# Changing a minibinder against a response regulatory domain-containing protein

The target is a response regulatory domain-containing protein from Bacteria candidate phyla.

Target sequence: MPTGDGKGRRILVVDDEADIVNLLVEILTREGHQADTAPNGAAALTLVEGREYDLILCDLRMPVLDGPGFYRELQQRRPELVRRLVFITGDALSSSMAAFLSEAARPRLPKPFSVPEIREIVARALSEGQAEPS

Starting binder sequence: QTMFDKFKKFAEEAKKNGDLEFDEESVDKLIDEFFKKYYKKKKKKISSKAKRVMKKFFAYELEQLN

This is the structural model for those sequences.
């Protein structure tokens, strides 16, 4: 029986821009994945406590709890999920955001992204996030 | 039913009517026309950040019709 045939992974999209969220959901569902959404890091934390995610796509700038804040909370509460985190970045990064991205060392995808770019980073991140520790 | 379904239909109608040219300027104009129509009906505005991302997506969609 083929594993994952016709079935995808569960992906969390964390971004306060509804149009971007809707676009990401469209792309992910076309690839056969299920997508949950959160408008900020605090809502995302609630979701990851109640459900397993194979990948988390997270924006940097959000109200309530931003990307770096979400990352730090995730490190404390669910450190195993940090390897499943990919950041979506804006077209202009402050020095503090650039330093954060460098220190976190997670994959990132700048906006505006193309369909092939999002497909590739998602596929790569899903493969890496499922690697067993040994 | 989704915005993306509506764009696909809009683009296919433009192609069928001979109104779709695939040069960069024509593609950009068609996408802007769709945005005006869609967001006027929704009575909201798209942020410039979201518009840039969406334009790349819609340009990709149009390329699939070429």
């Amino acid at each position: 029986m083929p594993t994952g045939d016709g079935k995808g992974r569960r992906i969390l999209v964390v971004d306060d821009e509804a149009d971007i969220v809707n676009l990401l959901v469209e792309i992910l569902t076309r690839e056969g994945h299920q997508a949950d959404t959160a408008p900020n890091g605090a809502a995302a934390l609630t979701l990851v406590e109640g459900r397993e995610y194979d990948l988390i796509l997270c924006d940097l700038r959000m109200p309530v709890l931003d990307g770096p804040g979400f990352y730090r909370e995730l490190q404390q509460r669910r450190p195993e999920l940090v390897r499943r985190l990919v950041f979506i970045t804006g077209d202009a990064l402050s020095s503090s955001m650039a330093a954060f991205l460098s220190e976190a060392a997670r994959p990132r995808l700048p906006k505006p992204f193309s369909v092939p770019e999002i497909r590739e980073i998602v596929a790569r991140a899903l493969s890496e996030g499922q690697a067993e520790p040994s | 039913q989704t915005m993306f379904d509506k764009f696909k239909k809009f683009a296919e109608e433009a192609k069928k009517n001979g109104d779709l040219e695939f040069d960069e300027e024509s593609v950009d104009k068609l996408i802007d026309e769709f945005f005006k129509k869609y967001y006027k009906k929704k009575k909201k505005k798209i942020s410039s950040k979201a518009k840039r991302v969406m334009k790349k997506f819609f340009a990709y969609e149009l390329e699939q019709l070429n």

Every structure and binding effect described here is a computational prediction, not a measurement.

## Mutant 1: Lys8 to Arg, Val53 to Ser, Phe57 to Tyr

The binder's Lys8, in helix 1, has no steady target contact. In helix 3, Val53 rests on the target's Lys111, Pro112 and Phe113, and Phe57 on its Leu23, Ile27, Arg30 and Val115. True or false: with these changes, the binder binds less well than the starting design.

Prediction: False; it binds better and becomes the current lead.

Arg8 forms a salt bridge with target Glu26, and Ser53 hydrogen-bonds to the backbone of target Phe113. Tyr57 keeps the hydrophobic packing and adds hydrogen bonds to target Glu26 and Arg30. Pairing polar groups around a greasy patch probably helps, though no single change can take the credit.

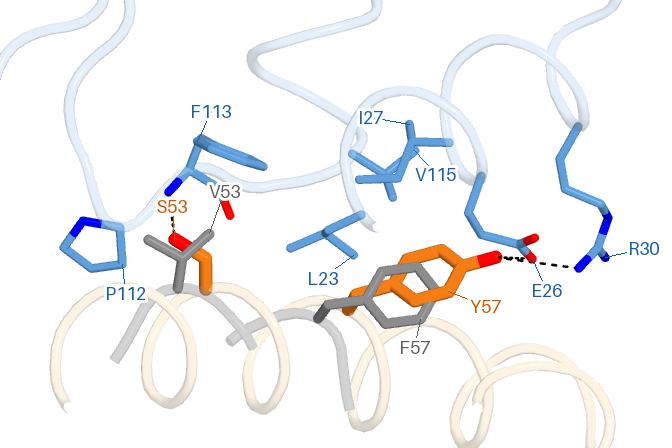
Phe57 to Tyr and Val53 to Ser, with old side chains gray, new ones orange, and target residues, including Glu26, Arg30 and Phe113, blue. These views use one predicted model apiece and draw its polar contacts as dashes; the text goes by what most predictions agree on, which may be fewer bonds.

## Mutant 2: Arg52 to Leu, Tyr60 to Phe

In helix 3, Arg52 pairs with target Asp91 and touches Pro112, while Tyr60 lies against target Val115 and hydrogen-bonds to Arg119. Do these changes give the target a stronger partner than the current lead?

Prediction: No, a roughly equivalent one. The lead stays.

Leu52 still touches target Pro112, and Phe60 meets target Val115 and Arg119. The lost salt bridge and hydrogen bond seem dispensable when the packing survives.

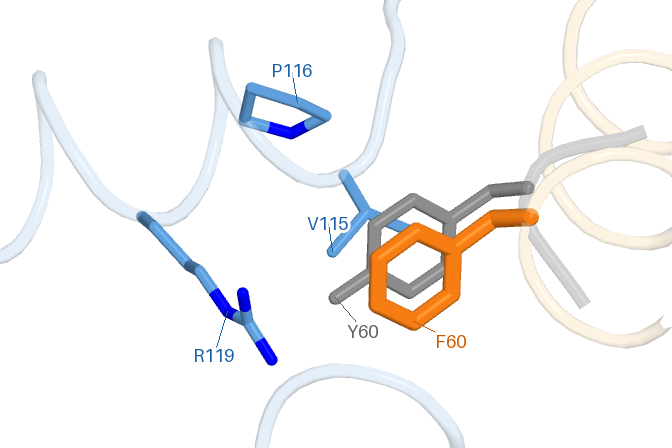
Tyr60 to Phe, with target Val115, Pro116 and Arg119.

## Mutant 3: Arg8 to Gln, Lys56 to Glu

Arg8 pairs with target Glu26. Lys56, in helix 3, touches target Pro112 and Phe113 and hydrogen-bonds to the Pro112 backbone. Do these changes make a weaker binder?

Prediction: Yes, weaker, so both are dropped.

Gln8 has no steady contact, and Glu56 only grazes the target loop. Neutral glutamine cannot form a salt bridge, and glutamate cannot donate a hydrogen bond to a backbone carbonyl. Either loss could matter.

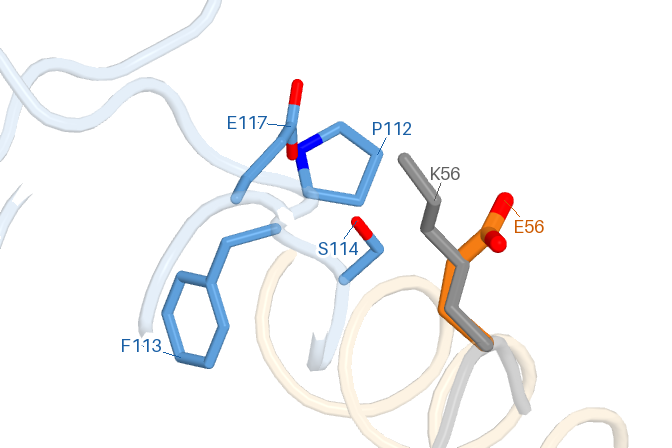
Lys56 to Glu, with target Pro112, Phe113, Ser114 and Glu117.

## Mutant 4: Lys49 to Ser, Met54 to Lys

In helix 3, Lys49 just brushes target Lys111, and Met54 lies against target Asp19 and Leu23. Does this mutant become less sticky toward the target?

Prediction: No, it becomes stickier and takes over as the current lead.

Lys54 keeps methionine's packing while adding a salt bridge to target Asp19 and a hydrogen bond to Asn22. Ser49 settles against target Lys111, and binder Tyr39 regains a hydrogen bond to Asp19. Lysine's greasy stem and charged tip seem to suit position 54, while serine may ease repulsion at 49.

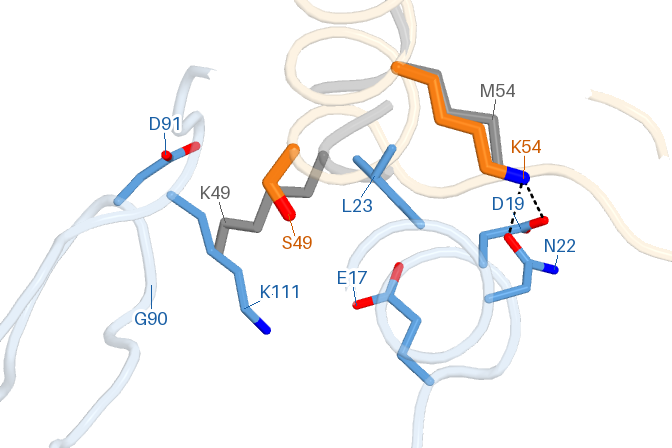
Met54 to Lys and Lys49 to Ser, with target Asp19, Asn22, Leu23 and Lys111.

## Mutant 5: Arg52 to Pro, Tyr60 to Met

In this lead, Arg52 touches target Pro112, and Tyr60 contacts target Val115 and Arg119. Which tag fits this mutant: better, worse or tie?

Prediction: Worse, by a wide margin. The lead stays.

No reliable bound arrangement emerges. Proline lacks the backbone hydrogen that a helix needs, so it may distort helix 3, though losing the ring at 60 could also contribute.

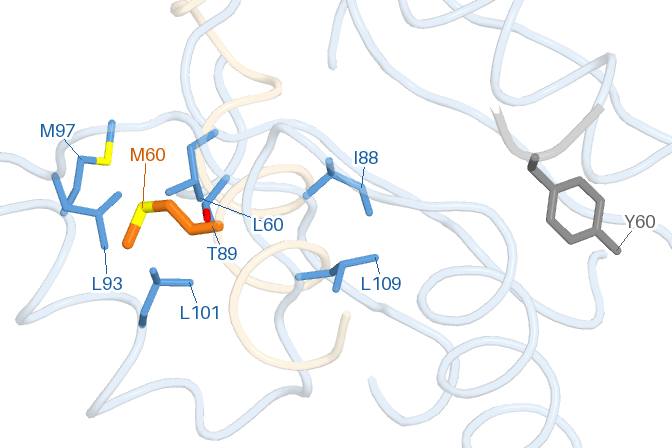
Tyr60 to Met, laid onto the earlier design's pose, with target residues including Ile88, Leu93 and Met97.

## Mutant 6: Ile46 to Tyr, Arg52 to Val

Ile46, in the loop before helix 3, touches target Asp19, and Arg52 touches target Pro112. What is the expected binding outcome of these changes?

Prediction: Probably much diminished binding. Neither is kept.

Both new residues keep those partners, but binder Tyr39 loses its hydrogen bond to target Asp19, and Lys54 loses target Asn22 and Leu23. A bulky ring may displace the loop, or valine, a poor helix former, may unsettle helix 3.

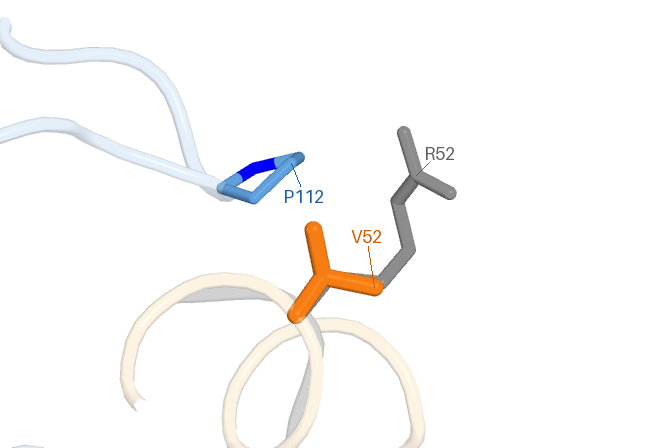
Arg52 to Val, with target Pro112.

## Mutant 7: Ile46 to Leu, Ala50 to Val

Ile46 rests on target Asp19, and Ala50, in helix 3, on target Ile20. True or false: this mutant no longer binds as well as the current lead.

Prediction: True, it binds far less well and is set aside.

Leu46 still meets target Asp19, and Val50 reaches both Asp19 and Ile20. Yet binder Tyr39 and Lys54 lose the same contacts as in mutant 6, suggesting that even modest changes of shape here disturb the neighbours.

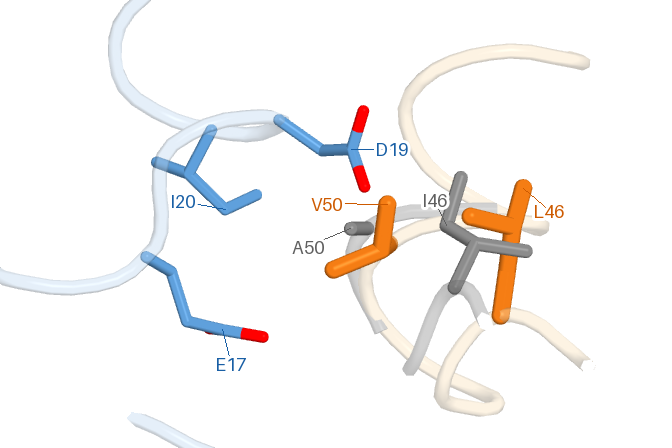
Ala50 to Val and Ile46 to Leu, with target Glu17, Asp19 and Ile20.

## Mutant 8: Phe4 to Trp, Ser47 to Asn

Phe4, in helix 1, lies across target Asn22, Leu23 and Glu26. The loop residue Ser47 hydrogen-bonds to target Glu17. Do these changes give the target a stronger partner?

Prediction: No, a much weaker one. The lead stays.

The mutant cannot be placed on the target with confidence. Both replacements are larger, so crowding is plausible, but there are no contacts to confirm it.

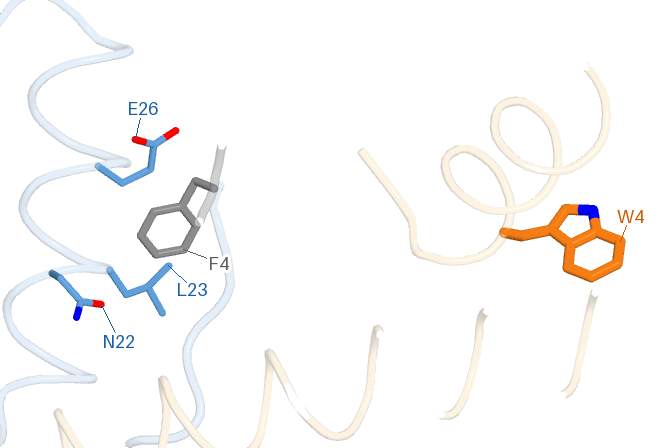
Phe4 to Trp, laid onto the earlier design's pose, with target Asn22, Leu23 and Glu26.

## Mutant 9: Ala50 to Pro, Arg52 to Lys, Ser53 to Asp

Ala50 touches target Ile20, and Arg52 target Pro112. Ser53 sits against target Pro112 and Phe113, bonding to the latter's backbone. Do these helix 3 changes make a weaker binder?

Prediction: Yes, far weaker. None is kept.

The modelled complex is too uncertain to read. Proline could disturb the helix, and aspartate could put an unpaired charge against the target's backbone.

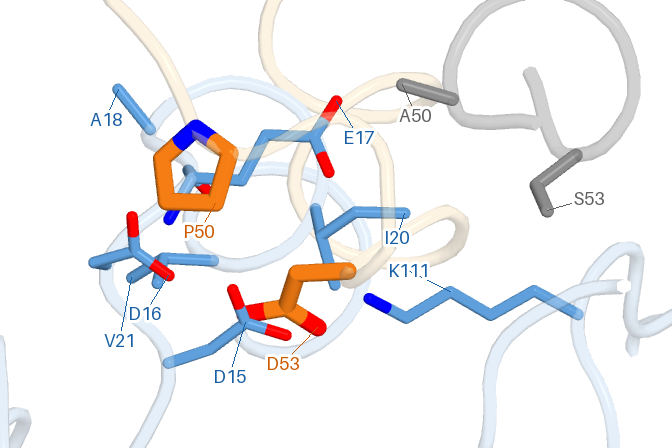
Ser53 to Asp and Ala50 to Pro, laid onto the earlier design's pose, with target Glu17, Ile20 and Lys111.

## Mutant 10: Ser53 to Val, Lys54 to Gln, Tyr57 to Phe

Besides packing, these residues make polar links to the target: Ser53 to Phe113, Lys54 to Asp19 and Asn22, and Tyr57 to Glu26 and Arg30. With these changes, does the binder become less sticky?

Prediction: Yes, much less sticky. The lead stays.

Val53 and Phe57 spread over more hydrophobic surface, reaching target Ile20 and Ile118 respectively, while Gln54 touches only target Leu23. The polar links vanish, as does binder Arg8's salt bridge. Extra packing apparently cannot replace them.

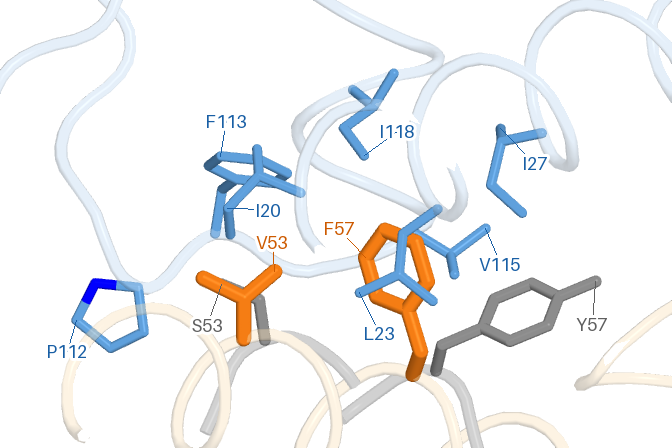
Tyr57 to Phe and Ser53 to Val, with target Ile20, Leu23, Ile27 and Phe113.

## Mutant 11: Ser47 to Asp, Glu61 to Gln

Ser47 hydrogen-bonds to target Glu17, and Glu61, in helix 3, forms a salt bridge with target Arg30. Is this mutant better, worse or a tie?

Prediction: Worse, so it is dropped.

Asp47 puts a negative charge beside target Glu17, and Gln61 finds no steady partner. Binder Tyr39, Lys54 and Tyr57 also lose hydrogen bonds. New repulsion and lost attraction are both plausible causes.

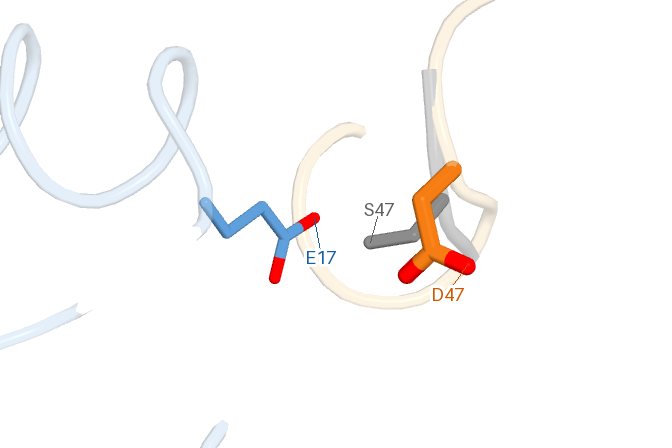
Ser47 to Asp, with target Glu17.

## Mutant 12: Phe4 to Leu, Ser47 to Asp

Phe4 covers target Asn22, Leu23 and Glu26, and Ser47 bonds to target Glu17. What binding outcome is expected from this pair of changes?

Prediction: Probably greatly diminished binding. The lead stays.

Leu4 shifts to target Glu26 and Arg30, and Asp47 again faces a like charge. Binder Arg8 loses its salt bridge, while Tyr39 and Ile46 lose interactions with target Asp19. The steeper fall than in mutant 11 suggests that the ring at 4 matters, although the two mutants also differ at 61.

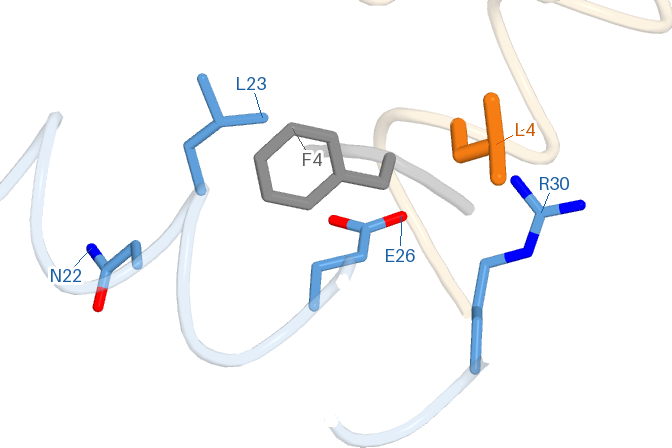
Phe4 to Leu, with target Asn22, Leu23, Glu26 and Arg30.

## Mutant 13: Ser49 to Met, Lys56 to Arg

In helix 3, Ser49 touches target Lys111, and Lys56 touches target Pro112 and Ser114. True or false: this mutant binds less well than the current lead.

Prediction: False; it binds about as well, and the lead stays.

Met49 extends to target Asp91 as well as Lys111. Arg56 hydrogen-bonds to the target's Pro112 backbone and pairs with its Glu117. These additions bring no clear gain, perhaps because immobilising long, flexible side chains has its own cost.

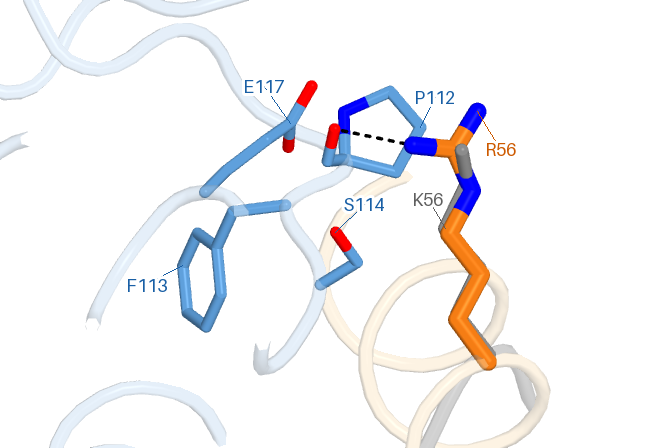
Lys56 to Arg, with target Pro112, Ser114 and Glu117.

## Mutant 14: Lys41 to Glu, Lys44 to Arg

Neither Lys41, in the binder's helix 2, nor Lys44, in the following loop, holds a steady target contact. Do these changes give the target a stronger partner?

Prediction: Yes, a stronger partner, which becomes the current lead.

Arg44 forms a salt bridge with target Asp19, a likely source of the gain, since arginine's flat, charged tip pairs well with a carboxylate. Glu41 has no steady contact, but an indirect contribution remains possible.

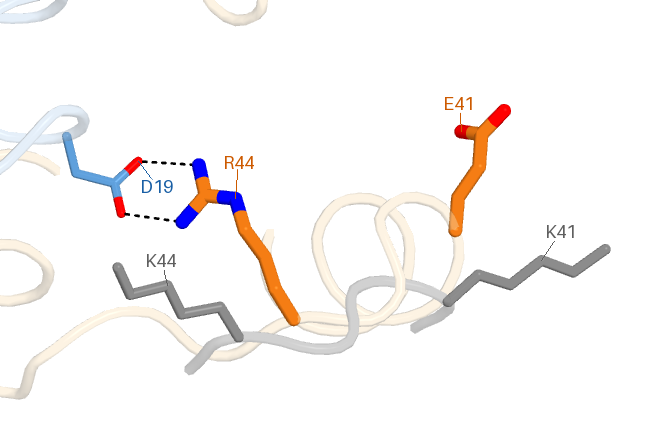
Lys44 to Arg and Lys41 to Glu, with target Asp19.

## Mutant 15: Tyr39 to Lys, Ile46 to Lys

Tyr39, in helix 2, and Ile46, in the loop, both lean on target Asp19, and the tyrosine also hydrogen-bonds to it. Do lysines here make a weaker binder?

Prediction: Yes, far weaker. Neither is kept.

No trustworthy complex emerges. With binder Arg44 and Lys54 already at Asp19, further positive charges may repel one another while sacrificing useful packing.

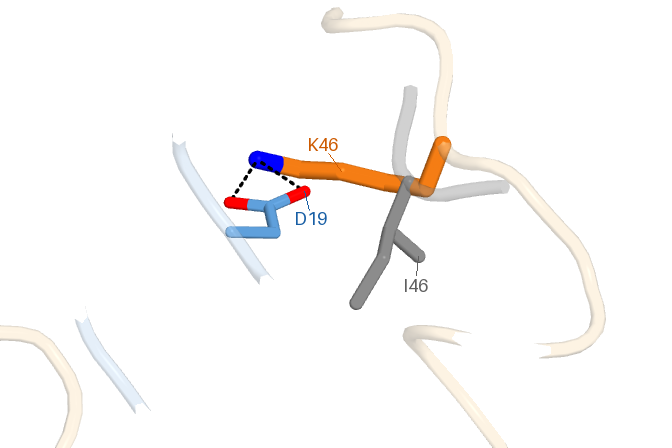
Ile46 to Lys, with target Asp19.

## Mutant 16: Phe4 to Tyr, Lys54 to Arg

Phe4 rests on target Asn22, Leu23 and Glu26, while Lys54 engages target Asp19, Asn22 and Leu23. Does this mutant become less sticky toward the target?

Prediction: Yes, much less sticky. The lead stays.

Tyr4 keeps the packing and adds a hydrogen bond to target Asn22, and Arg54 reproduces lysine's interactions. The contacts do not explain this result.

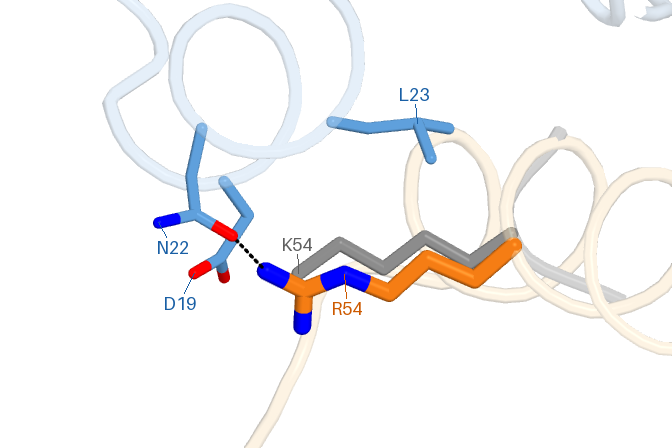
Lys54 to Arg, with target Asp19, Asn22 and Leu23.

## Mutant 17: Phe4 to Trp, Arg44 to Ile, Arg52 to Thr

Phe4 lies on target Asn22, Leu23 and Glu26, and Arg44 pairs with target Asp19. In this lead, Arg52 pairs with target Asp91 and touches Pro112. Which tag applies: better, worse or tie?

Prediction: Worse, and by a lot. None is kept.

Trp4 trades the ring's packing for a backbone hydrogen bond to target Glu26. Ile44 loses contact, and Thr52 keeps only target Pro112. Binder Thr2 and Met3 now meet Glu26 while Arg8 lets go, suggesting that helix 1 has shifted. That shift and the lost salt bridges may all contribute.

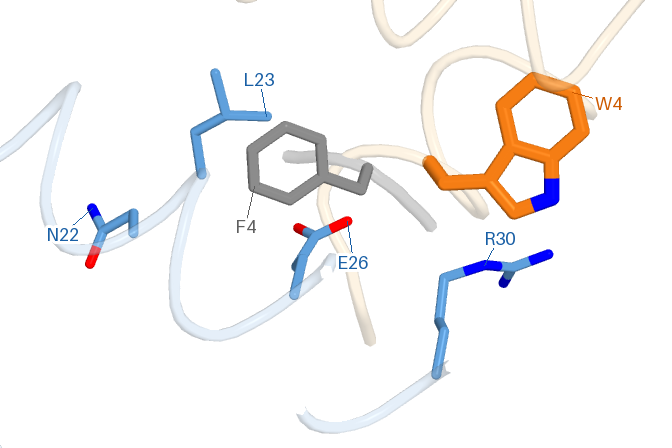
Phe4 to Trp, with target Asn22, Leu23, Glu26 and Arg30.

## Mutant 18: Tyr39 to Glu, Tyr60 to Leu, Glu61 to Ile

Tyr39 bonds to target Asp19, Tyr60 contacts target Val115 and Arg119, and Glu61 pairs with target Arg30. What is the expected binding outcome?

Prediction: Probably sharply diminished binding. The lead stays.

The binder finds no dependable placement. Glu39 may repel target Asp19, while the other changes remove a ring and a charge that helix 3 presents to the target.

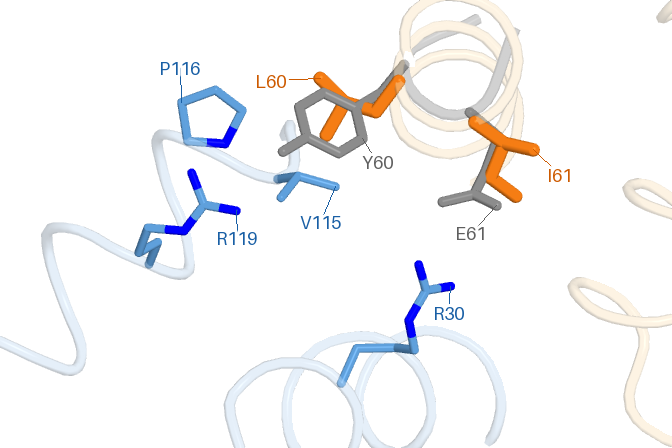
Tyr60 to Leu and Glu61 to Ile, laid onto the earlier design's pose, with target Arg30, Val115 and Arg119.

## Mutant 19: Arg44 to Phe, Ala50 to His

Arg44 forms a salt bridge with target Asp19, and Ala50 sits against target Ile20. True or false: with these changes, the binder no longer binds as well as the current lead.

Prediction: True, it binds far less well and is dropped.

Its position on the target is uncertain. Phenylalanine cannot supply the salt bridge, and histidine may be too large for alanine's space.

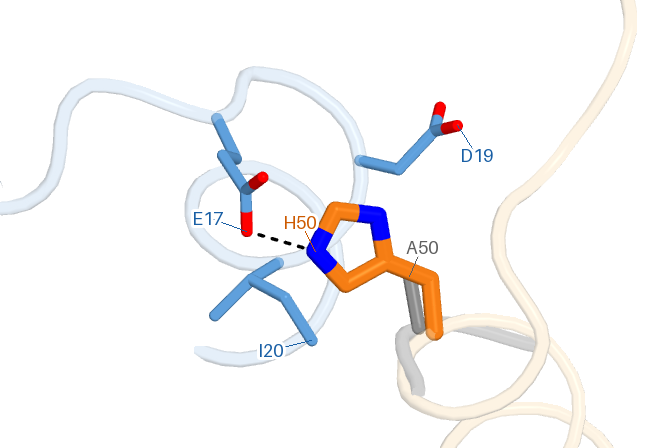
Ala50 to His, with target Glu17, Asp19 and Ile20.

## The final design

The best design is mutant 14, which also carries the changes from mutants 1 and 4. It is predicted to bind far better than the starting design, and its interface is modelled with confidence.

Final binder sequence: QTMFDKFRKFAEEAKKNGDLEFDEESVDKLIDEFFKKYYKEKKRKISSSAKRSKKKYFAYELEQLN

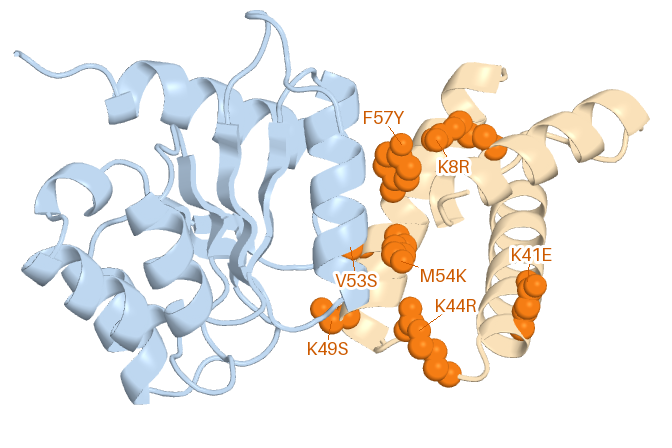
The whole final complex, with the target pale blue, the binder pale orange, and side chains that differ from the start as orange spheres.

## What this target wants from a binder

The predictions favor hydrophobic packing combined with well-matched polar groups. On helix 3, tyrosine at 57 covers target Leu23, Ile27 and Val115 while bonding to Glu26 and Arg30. Serine at 53 reaches the backbone of target Phe113, and lysine at 54 spans target Leu23, Asn22 and Asp19. On helix 1, phenylalanine at 4 packs beside them, and every mutant that replaces it fares far worse.

Around this core, the predictions favor arginine at 8 for target Glu26, glutamate at 61 for target Arg30, and serine at 47 for target Glu17. Binder Tyr39, Arg44 and Ile46 surround target Asp19, with a small alanine at 50 against target Ile20. Binder positions 49, 52, 56 and 60 allow some freedom, tolerating methionine, leucine, arginine and phenylalanine respectively in the pairs tried.

The predictions argue against proline in helix 3, extra bulk at 50, reshaping 46, acidic residues at 39, 47, 53 or 56, and trading the central polar links for more hydrophobic contact. Because every mutant combines changes, these preferences for individual positions remain inferences.